# Redesigning a minibinder against a cupin domain

The starting design was a 63-residue minibinder with two helices, and it had no well-defined position on its target, a cupin type-2 domain-containing protein from Pseudomonadota.

Target sequence: MKTLAHEDQPWEEWRAGVQTRMLISARNGAAQLCLFEQRVEPAAGAPTHWHPVEEVLTVITGNAEMWIDEEYSGLTAGQSLVVPAFRKHGFRNVGSDTLHVYAVLASSIFEATFEGSAEPVKRWLPAAS

Starting design: RPLTEADFEERFERTLARVARVLKGRDDNPASDPEDRAKLRRALRKRWRRMLETGDPSLFWLF

Predicted complex (target, then binder):
Amino acid sequence: MKTLAHEDQPWEEWRAGVQTRMLISARNGAAQLCLFEQRVEPAAGAPTHWHPVEEVLTVITGNAEMWIDEEYSGLTAGQSLVVPAFRKHGFRNVGSDTLHVYAVLASSIFEATFEGSAEPVKRWLPAAS
Amino acid sequence: RPLTEADFEERFERTLARVARVLKGRDDNPASDPEDRAKLRRALRKRWRRMLETGDPSLFWLF
């Protein structure tokens, strides 16, 4: 059994104002889940997209505005939200400080399709064998 | 048509009204404090200007 120190994982800039850090995925031994975190600047976030699997999004610090389809809700420290598979959703940091979130997907890799794009984004695929 | 300063202001006011509603009752609701509203406006304006400079329509979702 081996633990992972989050500080050992590199940050990736996924889009302007959004830094993502992979914690657990197919890259380091997960078969069914991935876990990642994001640090999001004020007014930044994720545009409308969907996943082929369920997502849990949790806010650690800060204030987010979340949407699923046309329904908007707040998500703040100590709160979590379930996004069902294939539902269009996104979020935005509406606070004045960095938004810090954790996300879990029910897949060992990240996959998302952004509205207006023909191709999904896939990340953390296992090394070719 | 070209987006104007009036378009930004309209979209910001809609955003602020929505934020006020969805975070109603939160101590750190940015819509409830003048300084927090100003910080949010500046952050949104920064991204608005970047959208205009780059022509990247994906930034329109922020409003």

All structures and binding effects here were computed, and only experiments could confirm them. Each variant was built from and compared with the reference, meaning the best design up to that point.

## 1. R26Y+K39H+W61M

R26Y+K39H+W61M in the binder was expected to lower affinity for the target. The changes affected two loop positions and one in helix 2. Neither design could be placed reliably, so contacts could not explain the decline, and the starting design remained the reference.

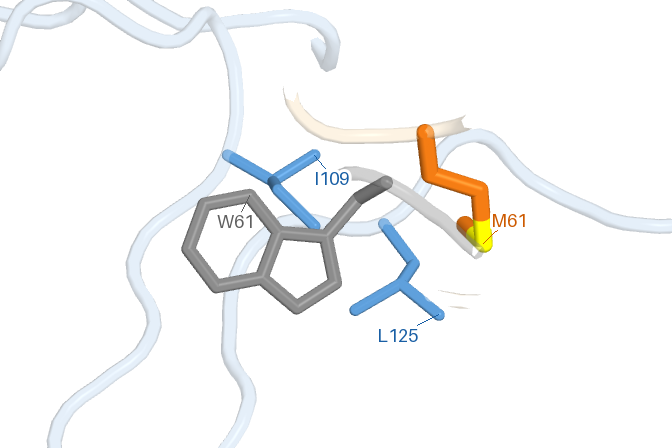
W61M near target Ile109 and Leu125 (blue), with the old side chain gray, the new one orange and the old binder laid onto the new pose. Dashes in these pictures mark polar contacts in a single prediction; the text goes by what most predictions agree on, which may be fewer bonds.

## 2. R26V+L44F

The R26V+L44F variant's affinity was estimated to be higher than that of the reference. The binder now took up a defined position, with its loop residue Val26 against target Thr76 and its helix 2 residue Phe44 against target Ala43 and Arg92. Both nonpolar contacts may have helped, but their effects could not be separated. This variant became the reference.

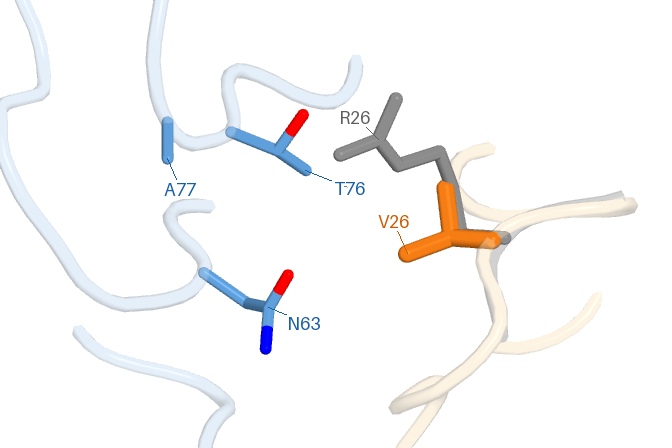
R26V beside target Asn63, Thr76 and Ala77.

## 3. V19Q+F44Y

With V19Q+F44Y, the target was predicted to be held more weakly. Binder Val19 in helix 1 had rested on target Val94, and binder Phe44 on target Ala43 and Arg92. The variant had no reliable placement, perhaps because the longer glutamine or the added tyrosine hydroxyl fitted these contacts poorly. Neither change was kept.

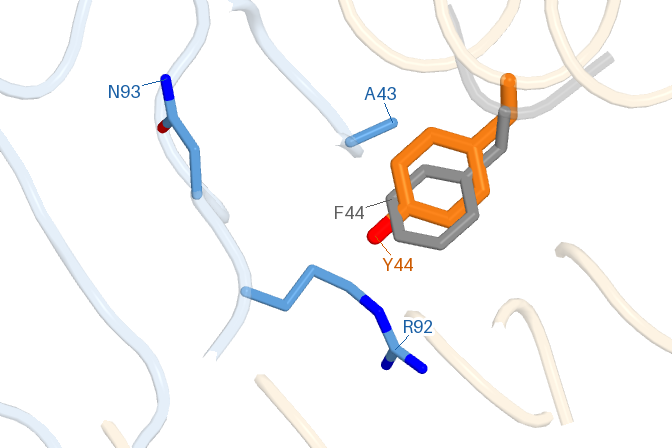
F44Y with target Ala43, Arg92 and Asn93.

## 4. V26R+S58D+L59A

After V26R+S58D+L59A, predicted binding was comparable to that of the reference, which stayed in place. The binder's restored Arg26 lay against target Thr76 as valine had, and added a hydrogen bond to it, suggesting that valine was not essential. Binder loop positions 58 and 59 had no persistent contact before or after.

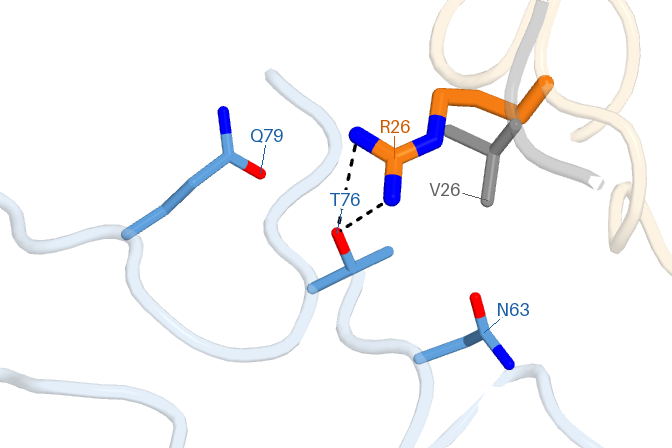
V26R near target Asn63, Thr76 and Gln79.

## 5. R18E+L40P+R50M

The binder bearing R18E+L40P+R50M greatly underperformed the reference in predicted binding and was dropped. Its defined placement was lost. Binder Arg18 had formed a salt bridge with target Glu65, which glutamate would probably repel. Proline could also have distorted helix 2 where binder Leu40 met target Val94. Binder Arg50 had only grazed target Ala16.

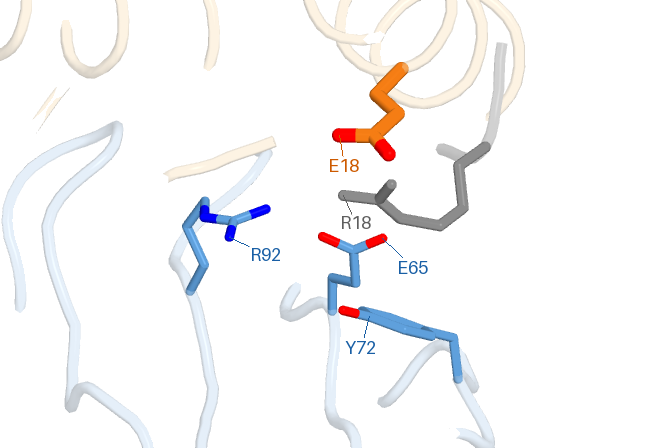
R18E laid onto the earlier design's pose, with target Glu65, Tyr72 and Arg92.

## 6. E10A+F63N

Against the target, the E10A+F63N form was predicted to perform better than the reference, and it took over that role. The binder's terminal Phe63 had only brushed target Arg92, whereas its new Asn63 lay against target Trp67 and Tyr72 and hydrogen-bonded to the tyrosine. Binder position 10 had no lasting contact either way. The small polar terminal residue was thus the likelier cause, although it was not tested alone.

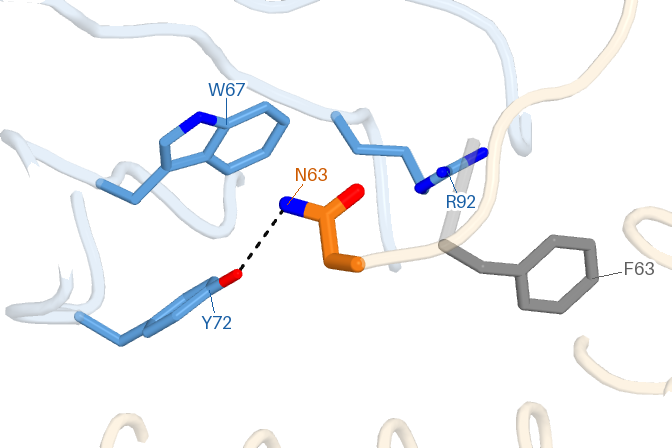
F63N with target Trp67, Tyr72 and Arg92, the old binder laid onto the new pose.

## 7. V19S+L59A

V19S+L59A was expected to lower affinity and was not carried forward. Binder Ser19 kept valine's contact with target Val94 and added a hydrogen bond to target Glu65. Binder Leu59 had by now settled against target Ala16, which alanine hardly reached. The loss of nonpolar surface at either position may have outweighed the new bond.

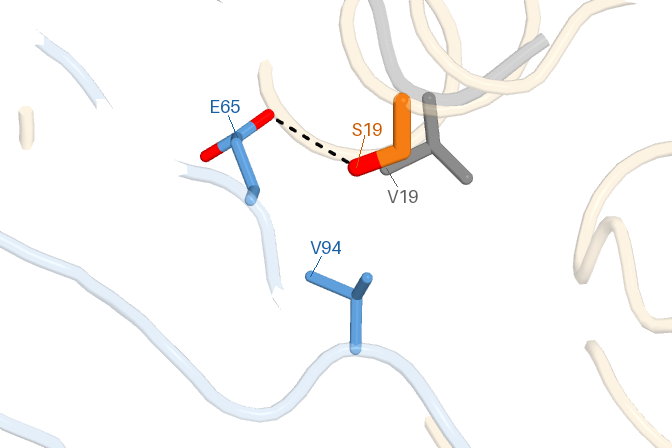
V19S beside target Glu65 and Val94.

## 8. D36R+F44L+S58D

The D36R+F44L+S58D variant's affinity was estimated to exceed that of the reference. Binder Leu44 kept the contacts with target Ala43 and Arg92, so a ring seemed unnecessary. Binder Arg36 lightly touched target Ser96, and binder Asp58 skimmed target Arg15 and Pro47.

Elsewhere, binder Asp28 gained packing against target Gly95 and hydrogen bonds to target Ser96, including its backbone. These may have more than repaid the contacts lost by binder Leu23 and Ala43. All three changes entered the reference.

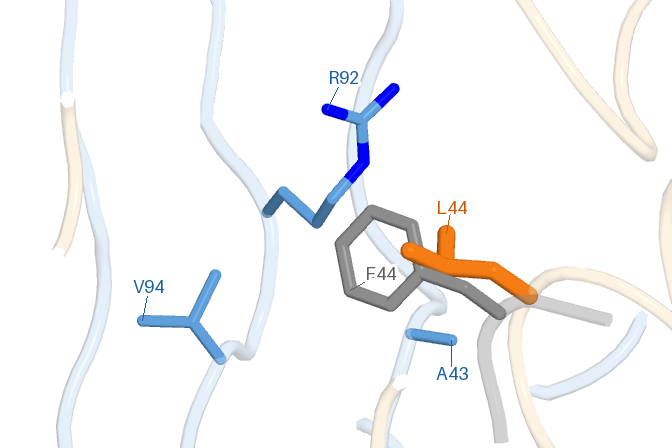
F44L with target Ala43, Arg92 and Val94.

## 9. V19S+E53A+W61G

With V19S+E53A+W61G, the target was predicted to be held far more weakly, and the reference stood. Binder Trp61 had covered target Gly45, Ala46, Pro47, Trp67 and Arg92, with a backbone hydrogen bond to the arginine. Glycine kept none of this, and binder Asn63 also lost its contacts. Uncovering that patch was probably the main cost, since binder Ser19 still met target Val94 and binder position 53 stayed outside the interface.

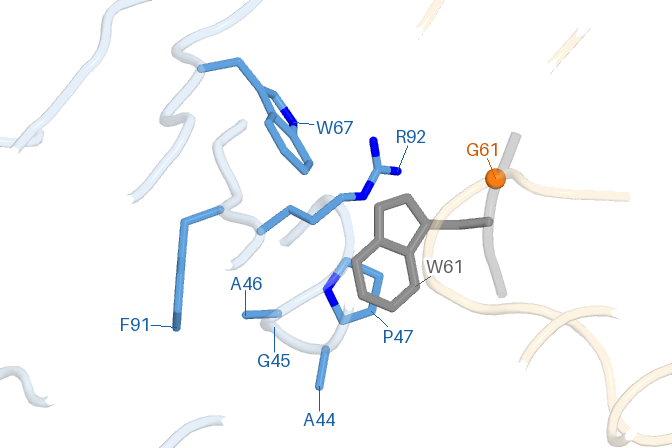
W61G with target Gly45, Ala46, Pro47, Trp67 and Arg92.

## 10. V22T+V26S+L40N

After V22T+V26S+L40N, predicted binding was much poorer. Binder Val22 had sat on the target strand from Tyr72 to Gly74, while binder Val26 and Leu40 made only glancing contacts. All three became polar, which plausibly made them costlier to bury. The variant found no dependable position and was discarded.

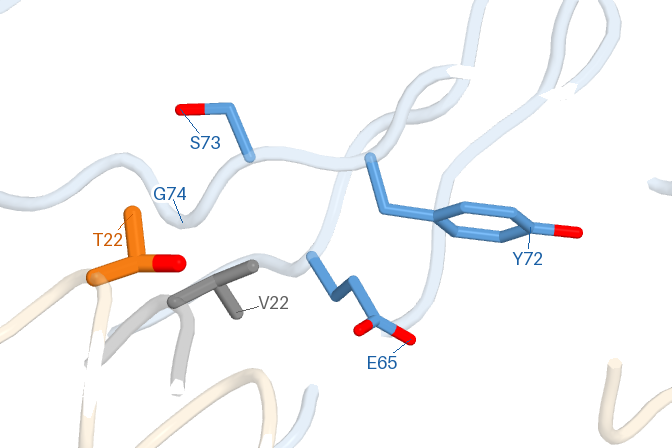
V22T near target Glu65, Tyr72, Ser73 and Gly74.

## 11. V26T+R47F+D58Y

The binder bearing V26T+R47F+D58Y fell far short of the reference in computed binding and was set aside. Binder Phe47 still lay on target Ala43 and Ala44 but could not supply arginine's hydrogen bond to the backbone of target Ala16. Binder Thr26 had no lasting contact, and nearby Asp28 let go of target Gly95 and Ser96. New packing, including binder Tyr58 on target Pro47, apparently did not make up for the lost hydrogen bonds.

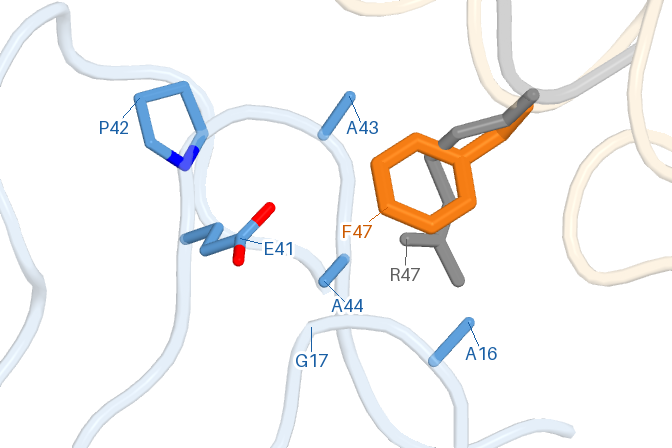
R47F with target Ala16, Pro42, Ala43 and Ala44.

## 12. R18Y+P30T+L40V

The R18Y+P30T+L40V form was predicted to perform far worse than the reference and was not kept. It could not be placed reliably. Neutral tyrosine could not reproduce the salt bridge from binder Arg18 to target Glu65, a plausible cause. Binder Pro30 and Leu40 had only brushed target Val94, though replacing them might have altered the binder's own shape.

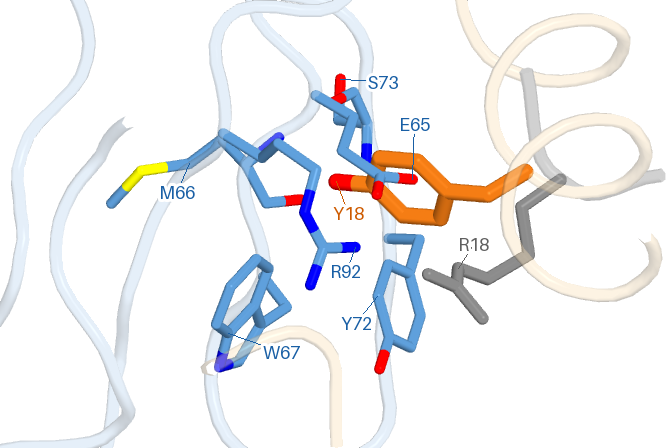
R18Y laid onto the earlier design's pose, near target Glu65, Trp67, Tyr72 and Arg92.

## 13. D28Y+L40G

D28Y+L40G was expected to lower affinity sharply, leaving the reference unchanged. No clear binding position remained. Binder Asp28 had hydrogen-bonded to target Asn63 and Ser96, an arrangement that bulky tyrosine was unlikely to match. Glycine at binder position 40 may also have loosened helix 2.

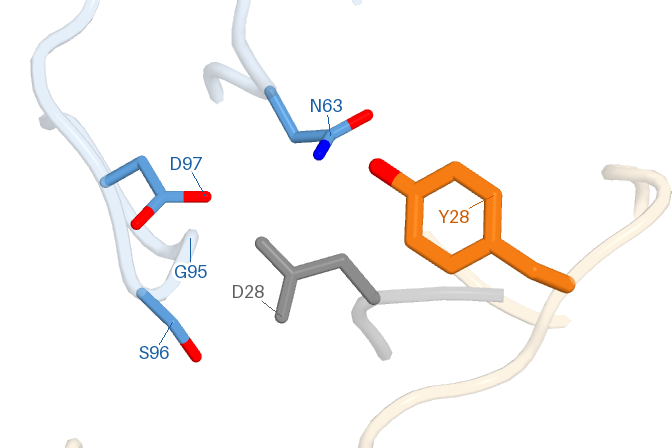
D28Y laid onto the earlier design's pose, with target Asn63, Gly95, Ser96 and Asp97.

## 14. T15V+N63D

The T15V+N63D variant's affinity was estimated to be far below that of the reference, and it was dropped. Binder Asp63 gave up asparagine's contacts with target Trp67 and Tyr72 and only grazed target Arg92, suggesting that a neutral amide suited the aromatic patch better. In helix 1, binder Val15 lost threonine's light contacts, and binder Arg18 and Val22 came off target Tyr72. Either change could have contributed.

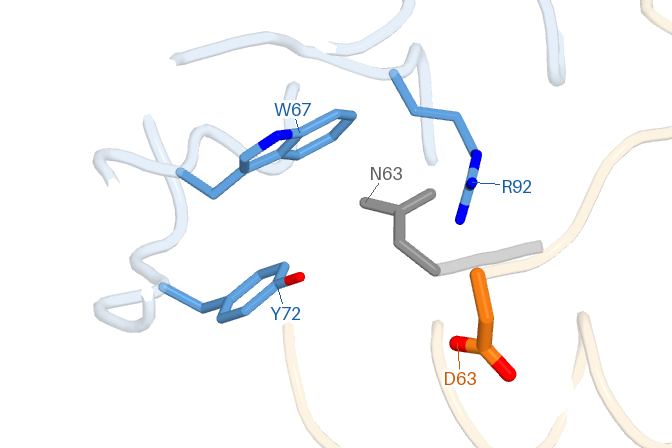
N63D with target Trp67, Tyr72 and Arg92.

## 15. R21Q+V22A+L44K

With R21Q+V22A+L44K, the target was predicted to be held much more weakly. Alanine shortened binder Val22, which had covered target Tyr72 to Gly74, while lysine put a positive charge where binder Leu44 had met target Arg92. Either could explain why the variant lost its placement, whereas binder Arg21 had been marginal to the interface. The reference was retained.

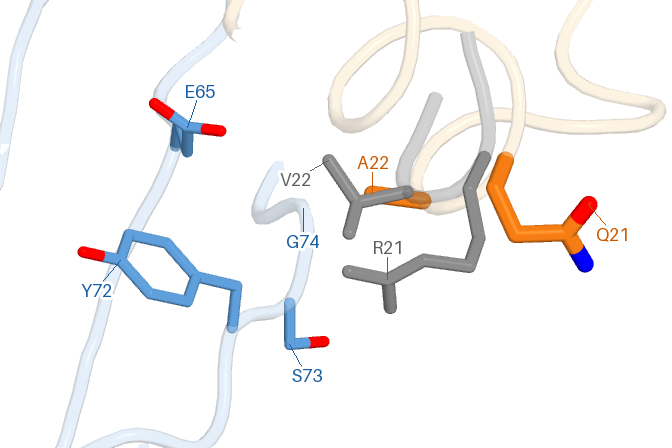
V22A and R21Q near target Glu65, Tyr72, Ser73 and Gly74.

## 16. D28T+A43W+R50V

After D28T+A43W+R50V, modelled binding was far poorer, and none of the changes was kept. The variant had no settled position. Threonine may have disrupted the hydrogen bonds of binder Asp28, and tryptophan may have been too large where binder Ala43 approached target Pro42 and Ala43. Binder Arg50 had made only faint contact with target Ala16.

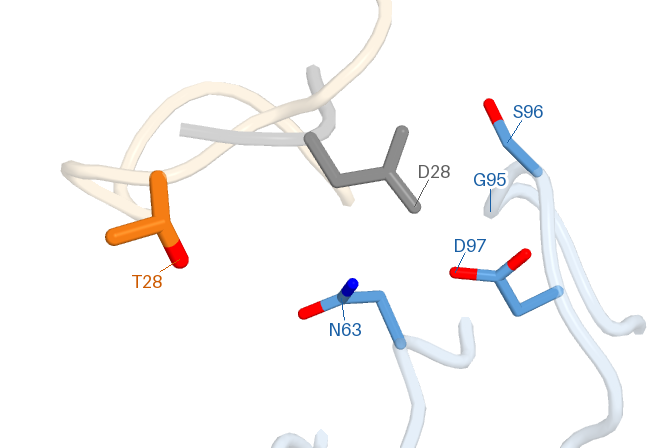
D28T laid onto the earlier design's pose, beside target Asn63, Gly95, Ser96 and Asp97.

## 17. R14K+T15I+V19S

The binder bearing R14K+T15I+V19S outperformed the reference in predicted binding and replaced it. Binder Ile15 lay against target Arg92, which threonine had scarcely reached. Binder Ser19 hydrogen-bonded to target Glu65 while still meeting target Val94, and binder Lys14 had no persistent contact.

The binder's tail also shifted: its Trp61 left target Gly45, Ala46 and Pro47, and its Leu59 moved onto that patch. V19S had appeared in two weaker variants, so its value probably depended on the accompanying changes, or the gain came from them.

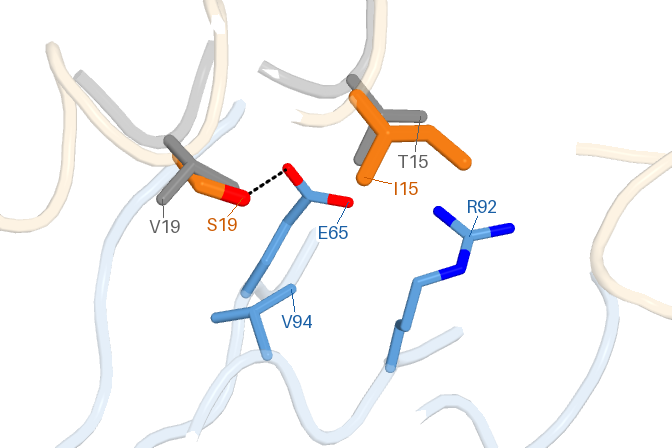
V19S and T15I with target Glu65, Arg92 and Val94.

## 18. E53A+P57E+L59A

The E53A+P57E+L59A form was predicted to perform far worse than the reference and was discarded. It lacked a reliable placement. Binder Leu59 had been covering target Ala44, Gly45, Pro47, Trp67 and Arg92, so alanine probably cost much more than in variant 4, where that leucine was outside the interface. Binder Glu53 and Pro57 had no lasting contacts, although losing proline may have loosened the tail.

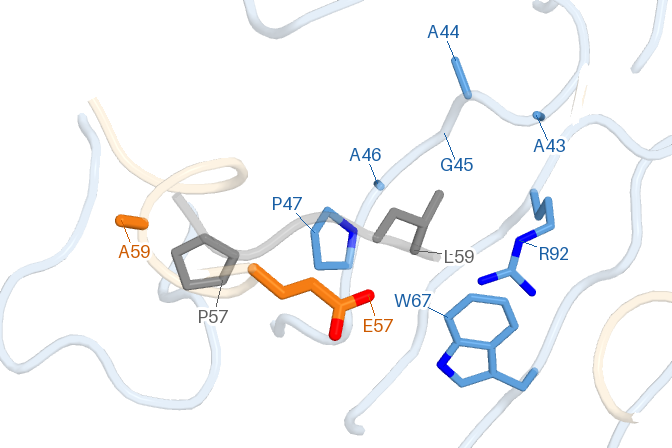
L59A and P57E laid onto the earlier design's pose, with target Ala44, Gly45, Pro47, Trp67 and Arg92.

## 19. D28T+L40F+R47V

D28T+L40F+R47V was expected to lower affinity greatly and was not adopted. Binder Thr28 kept a hydrogen bond to target Asn63 but lost those to target Ser96. Binder Val47 stayed on target Ala43 and Ala44 without arginine's bond to the target Ala16 backbone. Binder Phe40 added packing against target Ala43 and Val94, but as in variant 11, this seemed a poor substitute for the hydrogen bonds.

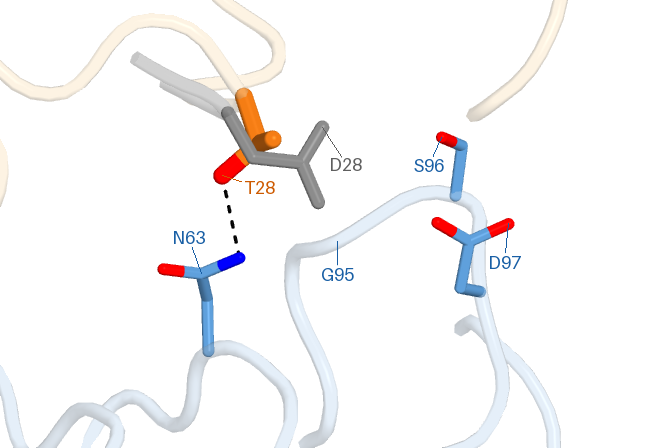
D28T with target Asn63, Gly95, Ser96 and Asp97.

## The final design and what the target favored

Variant 17 was the best design overall, with a confidently modelled interface and far better predicted binding than the start. It carried E10A+R14K+T15I+V19S+R26V+D36R+S58D+F63N.

Final design: RPLTEADFEARFEKILARSARVLKGVDDNPASDPERRAKLRRALRKRWRRMLETGDPDLFWLN

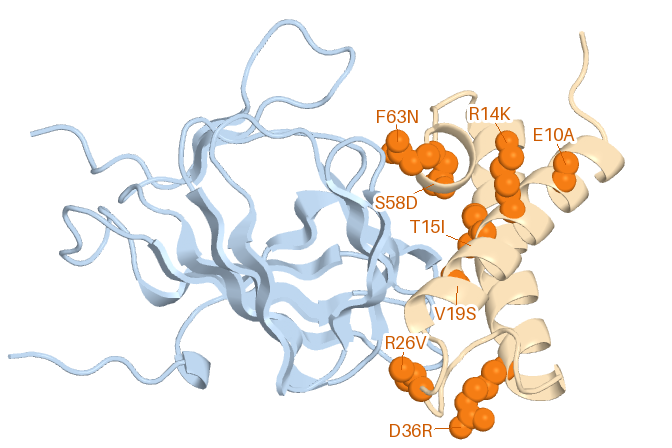
The whole final complex, with the target pale blue, the binder pale orange and side chains that differ from the start as orange spheres.

Because changes always came in groups, the preferences at single positions remained inferences. In binder helix 1, the predictions favored Arg18 paired with target Glu65, nonpolar Val22 on target Tyr72 to Gly74, and Ile15 against target Arg92, accompanied by a small Ser19. In the following loop they favored Asp28, a short hydrogen-bond acceptor for target Asn63 and Ser96, while binder position 26 accepted valine or arginine.

In binder helix 2, they favored leucine or phenylalanine at position 44 and Arg47 reaching the target Ala16 backbone. In the binder's tail, they favored a large hydrophobic residue, Trp61 or later Leu59, over target Gly45, Pro47 and Trp67, and a neutral Asn63 beside that target tryptophan.

The predictions argued against shrinking the hydrophobic anchors or making them polar, removing the positive charge at binder position 18, and trading the hydrogen bonds of binder Asp28 and Arg47 for extra packing. They also favored keeping binder Leu40, since every variant that replaced it was computed to bind far more weakly.